# Shaping a minibinder against an HD phosphohydrolase

Target, a metal-dependent phosphohydrolase (HD subdomain protein) from Actinomycetes, possibly a single domain: MGELVERARRVAGSRLAELPRRWAHVQGVAAAAVRIRGHFDVTAGDCLVAAAWTHDIGYGPSVRATGFHPLDGARFVRSQGFPELVVSLVAFHSGATIEAQLRGVQGLSEFSEPDRKLLDALTFCDLTTGPDGTLVSAAVRLGEVLQRYGPDDPVHQAIDLSRDDLLAAVKRVQSWQ

Starting minibinder, 77 residues: LDVERFFGSPGPLEFKVSEFMDIIWDLRGSRPPEEIRRLVREGKARARRAARSPEERARVVARFDAFEENINRALRQ

Backbone model:
Amino acid sequence: MGELVERARRVAGSRLAELPRRWAHVQGVAAAAVRIRGHFDVTAGDCLVAAAWTHDIGYGPSVRATGFHPLDGARFVRSQGFPELVVSLVAFHSGATIEAQLRGVQGLSEFSEPDRKLLDALTFCDLTTGPDGTLVSAAVRLGEVLQRYGPDDPVHQAIDLSRDDLLAAVKRVQSWQ
Amino acid sequence: LDVERFFGSPGPLEFKVSEFMDIIWDLRGSRPPEEIRRLVREGKARARRAARSPEERARVVARFDAFEENINRALRQ
Repeated sequence: MGELVERARRVAGSRLAELPRRWAHVQGVAAAAVRIRGHFDVTAGDCLVAAAWTHDIGYGPSVRATGFHPLDGARFVRSQGFPELVVSLVAFHSGATIEAQLRGVQGLSEFSEPDRKLLDALTFCDLTTGPDGTLVSAAVRLGEVLQRYGPDDPVHQAIDLSRDDLLAAVKRVQSWQ
Repeated sequence: LDVERFFGSPGPLEFKVSEFMDIIWDLRGSRPPEEIRRLVREGKARARRAARSPEERARVVARFDAFEENINRALRQ
């Protein structure tokens, strides 16, 4: 079980080496996953942490294919032999379904949707971790993402459509404490 | 970051533009502002050339113009 997590960390670090801020973000998300994994059994907790390490791997230059990182990442981790639950969490992380629909992305149908509790957990970890890996509120995190894109940009619009669902997921996870 | 290779890779231009912007935004903390500005200009020019229709080109240019304004504001801080 710890072997899965160590492998995920190593693979993600290798593929994100050229993107130091993305790598710092991923380290923060993984640390958050370690803090909340106790809400799951050992196997699911390992998958959550492994998914946290690998969720943004699709940004890696050697992984990028379609240019939609949840899909590119999911295809890559599947090719590396990671458990299907890790693959599914990467594919659907942080509102990927709504973004894919808005932008006309095909290919997410290759993957089964993961358990909602686990997906909520990964969403919480991602949205409470800033771009440098530090702890932030989900609202601050979403505002930072929106800062990059003009209001007519499809990415901005995707966040506008998914914001309430993402914040609800964060609130559900916060209620576990 | 090789702009020509990035936009020459497979995949829809729209996604490449978004991922490029994410990467450039992430790099601003570790690269000089003049390099970031240059990368944005190069990316815009290359993506504009890759557009398959006047409509796609106009969308790409508008997205880059908004992004350039936002990142230049962030770099001045």

The target site combines arginines (R21, R22, R103, R148), tyrosines (Y59, Y149), acidic residues (E144, D153) and a loop containing R64 through G67. The binder lays helix 2 across this surface, with further contacts from helices 1 and 4. All structures and binding effects here are computed, and only experiments could confirm them.

Every edit is in the binder. Each variant is built from and compared with the working design, the best one so far.

## Around target D153, R103 and R148

Binder R63, in helix 4, forms a salt bridge with target D153. What does R63I do?

It is predicted to impair binding, and no reliable pose emerges. Isoleucine is shorter and uncharged, so losing the ion pair is a likely cause.

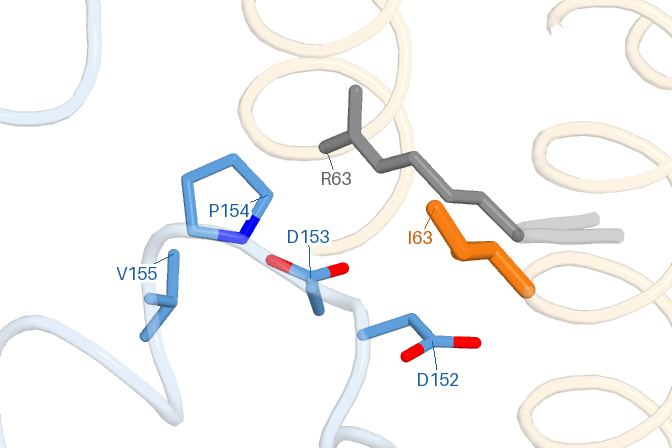
R63I beside target D153 and P154, with the old side chain gray, the new one orange and target residues blue. Each close-up shows one of several predicted models, with close polar atoms joined by dashes; the text counts only contacts that most of the models share.

Binder S18 hydrogen-bonds to target R103 and has a backbone hydrogen bond with target Y149. How does S18L fare?

The variant ranks worse and cannot be placed with confidence. Leucine lacks the hydroxyl and may be too bulky for this spot.

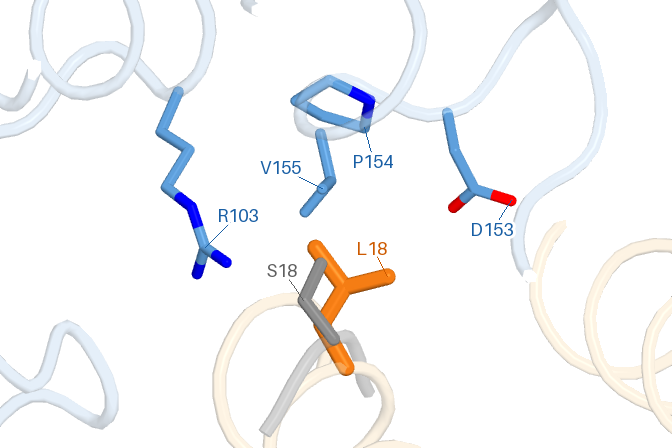
S18L with target R103, D153 and V155.

Binder W25 hydrogen-bonds to target E144 and rests against target Q147 and R148. What follows from W25H?

Predicted affinity is lower, and the binding geometry is uncertain. Histidine can also donate a hydrogen bond, but its smaller ring probably cannot reach the glutamate while covering the neighbouring side chains.

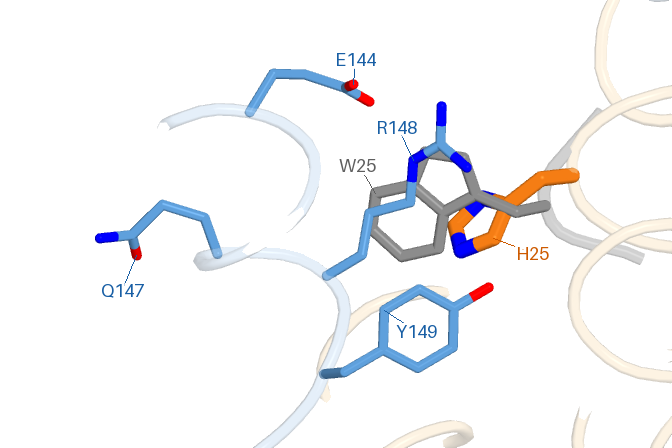
W25H with target E144, Q147 and R148.

Binder F15 lies against target G67, F68, R103 and V105. What happens when F15M is combined with W25E, which replaces the ring beside target E144, Q147 and R148?

The variant is predicted to bind worse, with no dependable pose. Glutamate loses the indole's surface and may repel target E144, though the methionine's share is unknown.

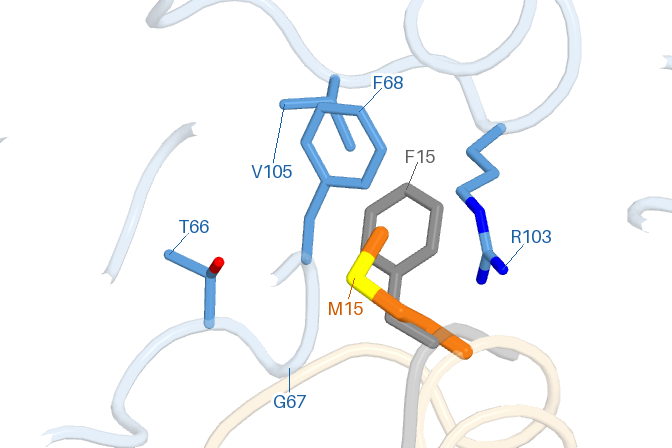
F15M with target G67, F68, R103 and V105.

## Around target Y59

Binder D22 hydrogen-bonds to target Y59 and Y149, leans on that Y59 ring and pairs with target R148. What is the effect of D22E?

Predicted affinity is about the same, and the working design keeps D22. Glutamate preserves the tyrosine contacts while moving its salt bridge to target R22, apparently an even exchange.

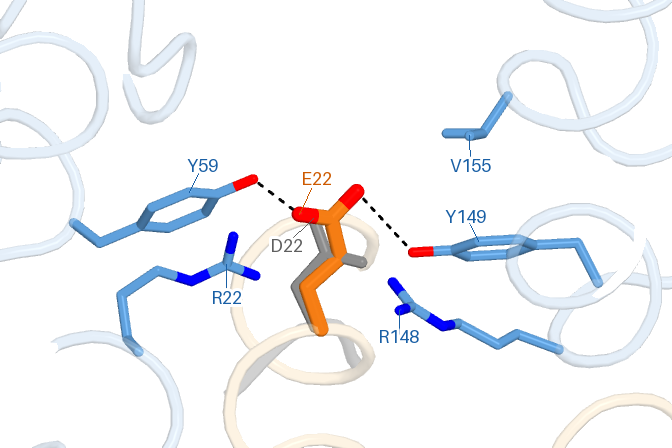
D22E with target R22, Y59, R148 and Y149.

Binder E19 touches target Y59, and binder I23 touches target L19. How do E19K and I23K fare together?

The pair is predicted to impair binding and leaves the pose unresolved. Added positive charge plausibly suits this arginine-rich site poorly, although neither lysine is tested alone.

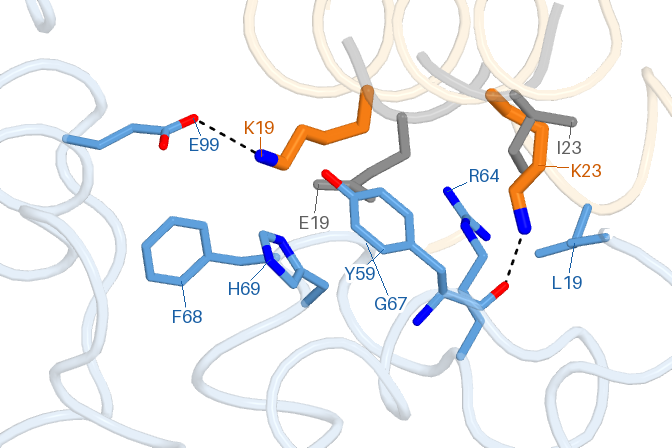
E19K and I23K with target L19, Y59 and R64.

What if binder E19, lying against target Y59, instead receives the single edit E19M?

Predicted affinity is far higher, and this becomes the working design. Methionine keeps the contact with target Y59 and also reaches target R64, G67 and H69. Its flexible, nonpolar chain probably fills this space without the cost of burying a charge. The gain comes even though binder F15 leaves target F68 and binder S18 loses its backbone bond with target Y149.

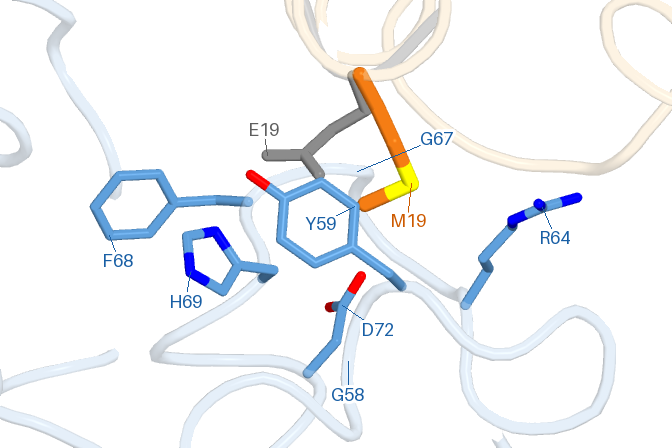
E19M with target Y59, R64, G67 and H69.

Binder M19 now sits among target Y59, R64, G67 and H69. Binder D22 engages target Y59, Y149 and R148, while binder D26 pairs with target R22. What do M19Q, D22W and D26Q do?

The variant ranks far worse and has no trustworthy pose. Removing both carboxylates, adding a bulky ring and making position 19 polar could each contribute.

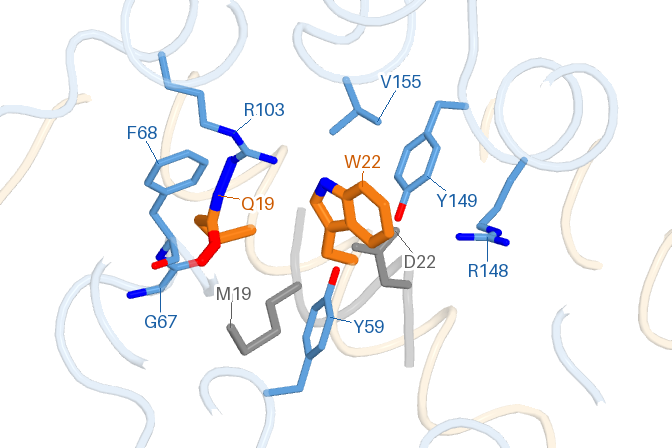
D22W and M19Q with target Y59, G67, R148 and Y149.

## The target loop at T66 and the edge at R21

Binder F15 touches target G67, R103 and V105, near where binder M19 meets target Y59. Binder N70 hydrogen-bonds to the backbone of target Q147 and R148. How does the combination F15G, M19D and N70E rank?

It ranks far worse, with no clear placement. Glycine removes packing and may loosen the helix, aspartate puts charge where methionine fitted, and glutamate cannot donate a hydrogen bond as asparagine can. Their effects cannot be separated.

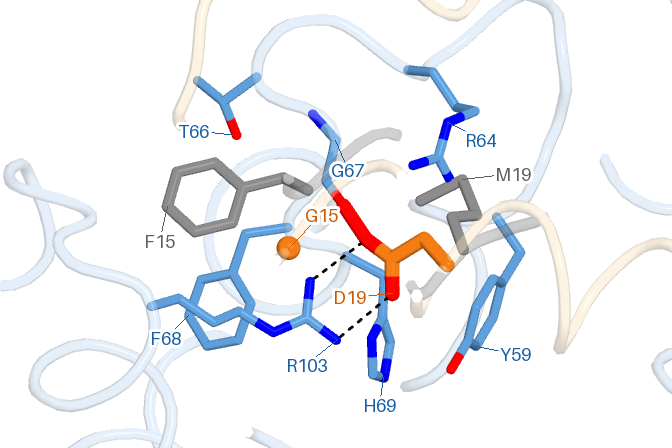
M19D and F15G with target Y59, G67 and R103.

Binder F15 still covers target G67, R103 and V105. Farther along the helix, G29 has no lasting partner and S30 only grazes target R21. What comes of F15N, G29P and S30D?

The set is predicted to improve binding, and all three edits are kept. Binder N15 hydrogen-bonds to target R103 and the target T66 backbone while touching target G67. Binder P29 rests on target R21, with which binder D30 forms a salt bridge. These contacts may outweigh the hydrogen bonds that binder E14 and S18 lose with target R103, but no single edit can take the credit.

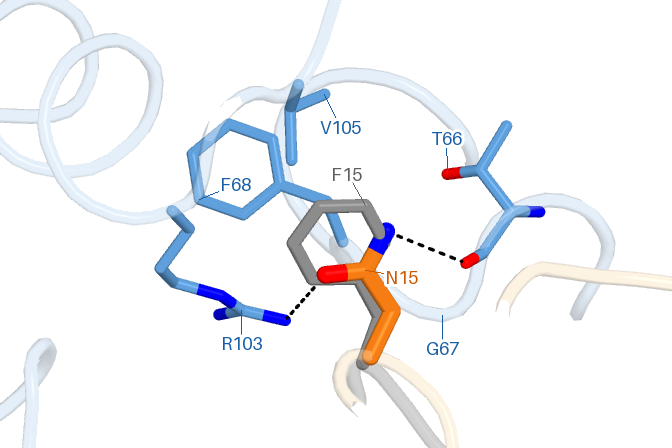
F15N with target T66, G67 and R103.

Binder N15 bonds to target T66 and R103, binder M19 nestles between target Y59 and the loop, and binder D26 pairs with target R22. What do N15Q, M19N and D26E do?

The variant is predicted to bind far worse. The pose shifts: binder Q15 moves to target G104 and V105, and binder N19 takes over the bonds to target T66 and R103. Binder E26 retains the salt bridge, but binder D22 loses target Y59 and binder F6 loses target R64. The new contacts apparently do not repay the loss of the original alignment.

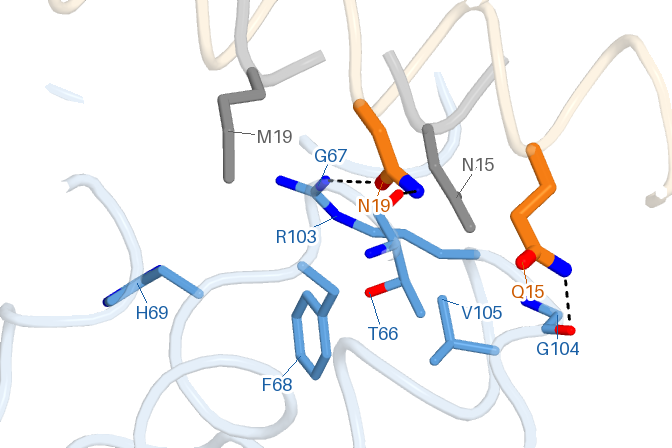
M19N and N15Q with target T66, R103, G104 and V105.

Binder G11, in a loop, brushes target A65, and binder S18 now only skims target R103 and V155. How do G11A and S18T fare?

Predicted affinity is higher, and both join the working design. Binder A11 settles against target T66 and binder T18 against target R103, although binder N70 stops touching target R148. Each edit adds just a methyl group, plausibly closing a small gap. Threonine also keeps a hydroxyl, which leucine at position 18 lacks.

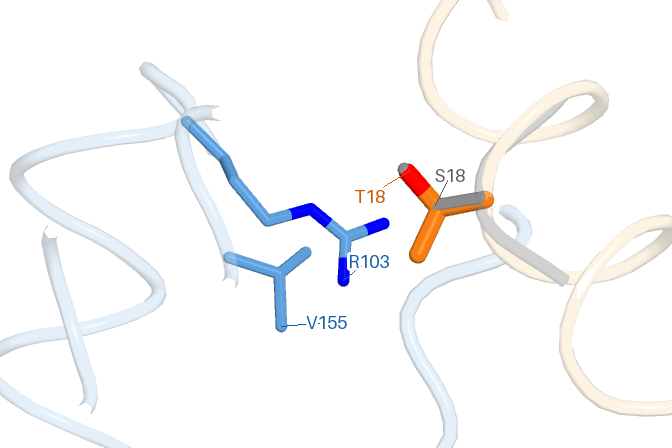
S18T with target R103 and V155.

Binder A11 contacts target T66, and binder P29 contacts target R21. What happens when A11G and P29G restore the glycines?

The variant ranks worse. Binder G11 only brushes target A65 and T66, and binder G29 holds no stable contact, though binder D30 gains packing against target R21. Alanine, proline or both therefore seem useful, through packing or by restricting backbone motion.

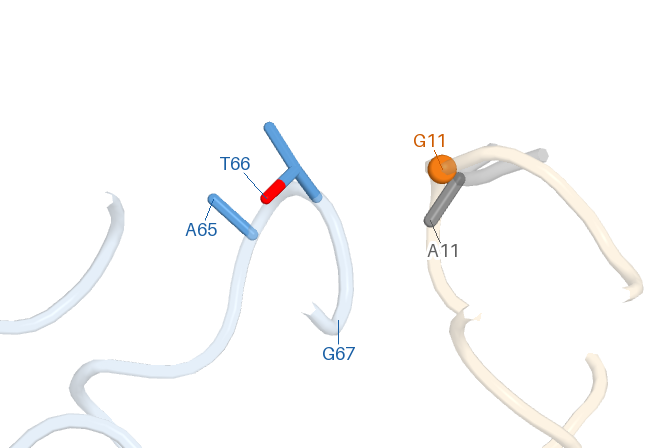
A11G with target A65, T66 and G67.

Binder N15 bonds to target T66 and R103, binder M19 lies by target Y59 and G67, and binder D30 currently has only a glancing contact with target R21. What do N15Y, M19Y and D30F do?

Predicted affinity is far lower, and no convincing pose is found. Rigid rings at both 15 and 19 may crowd the target loop, although phenylalanine at 15 is accommodated in the starting design.

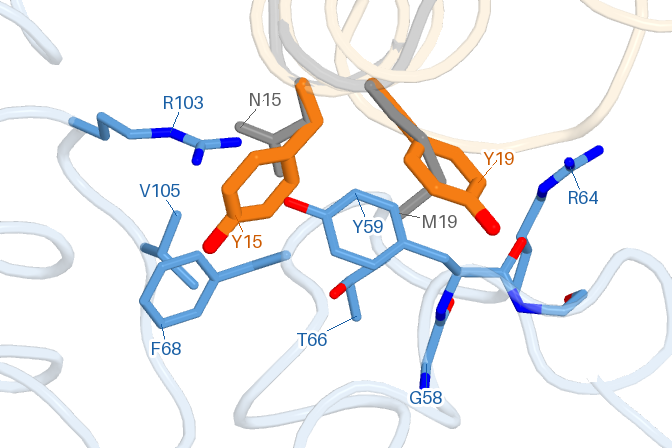
N15Y and M19Y, laid onto the working design's pose, with target Y59, R64, T66 and R103.

## The flanks at target Q147 and L19

Binder T18 rests on target R103, while binder N70 touches target Q147 and bonds to its backbone. How do T18Q and N70Y rank?

They rank far worse. Yet binder Q18 touches target R103, Y149 and V155 and hydrogen-bonds to that tyrosine, while binder Y70 bonds to target Q147 and lies against it and target R148. Binder W25 loses its contact with target Q147, hinting at competition between the rings, but the contacts do not explain so large a drop.

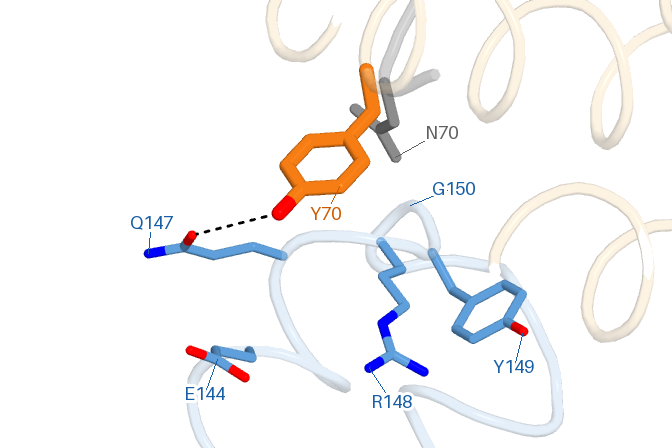
N70Y with target E144, Q147 and R148.

Binder I23 now only grazes target L19 and R64, and binder F64 in helix 4 has no consistent target contact. What follows from I23L and F64L?

The variant is predicted to bind better, and both edits are carried forward. Binder L23 fits against target L19, binder L64 still has no regular partner on the target, and binder M19 loses target H69. Leucine's different branching may suit the surface and the helix, though an effect of L64 within the binder is also possible.

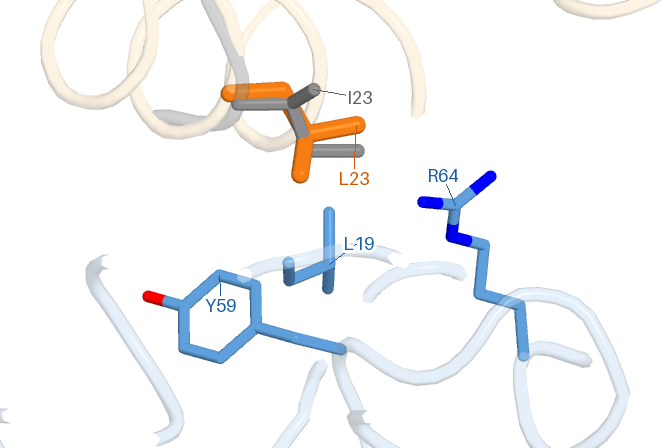
I23L with target L19, Y59 and R64.

Binder A11 touches target T66, binder M21 touches target Y149, and binder W25 engages target E144, Q147 and R148. What do A11N, M21R and W25E do?

They are predicted to impair binding greatly, leaving no reliable pose. Losing the indole is a plausible cause, consistent with W25H, but arginine near a positive surface or a larger residue at 11 may also matter.

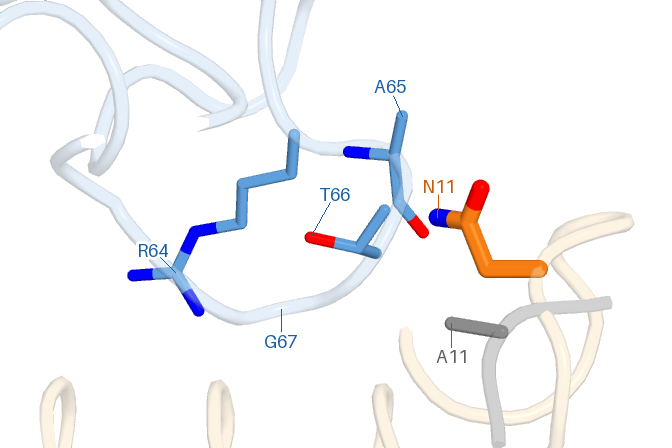
A11N with target R64, A65 and T66.

## The whole interface

The best design carries G11A, F15N, S18T, E19M, I23L, G29P, S30D and F64L. It is predicted to bind far better than the start, with a confidently modelled interface.

Final sequence: LDVERFFGSPAPLENKVTMFMDLIWDLRPDRPPEEIRRLVREGKARARRAARSPEERARVVARLDAFEENINRALRQ

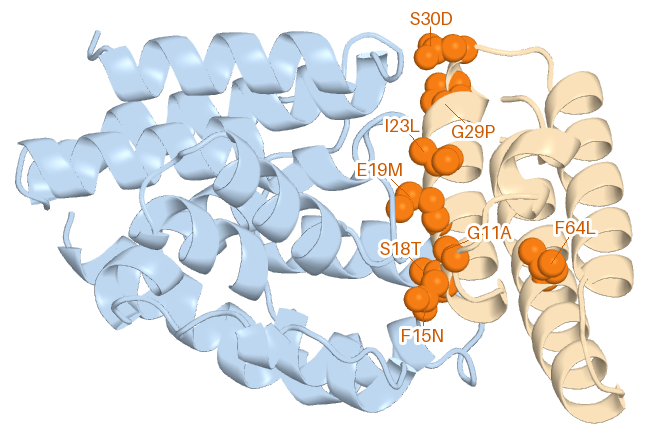
The final complex, with the target pale blue, the binder pale orange and side chains that differ from the start as orange spheres.

The predictions favor an interface carried mainly by binder helix 2. Single edits give the clearest guidance: flexible, nonpolar methionine at 19 against target Y59 and G67, tryptophan at 25 across target E144, Q147 and R148, and, from helix 4, arginine at 63 opposite target D153. Either acidic residue serves at 22, linking the target's tyrosines to an arginine.

Combined edits give more tentative support to acids at binder 26 and 30, facing target R22 and R21, and to asparagines at 15 and 70 that bond to the target backbone. They also favor compact residues at binder 11, 18 and 29, and nonpolar packing from binder M21 and L23 onto target Y149 and L19.

The predictions disfavor leucine at binder 18 and the tested replacements of binder W25 and R63. Sets that place charge, an amide or a ring at 19, or enlarge 18 and 70 together, also rank worse. Above all, they favor side chains that fit while preserving the helix's position over target Y59, since added contacts alone do not ensure higher predicted affinity.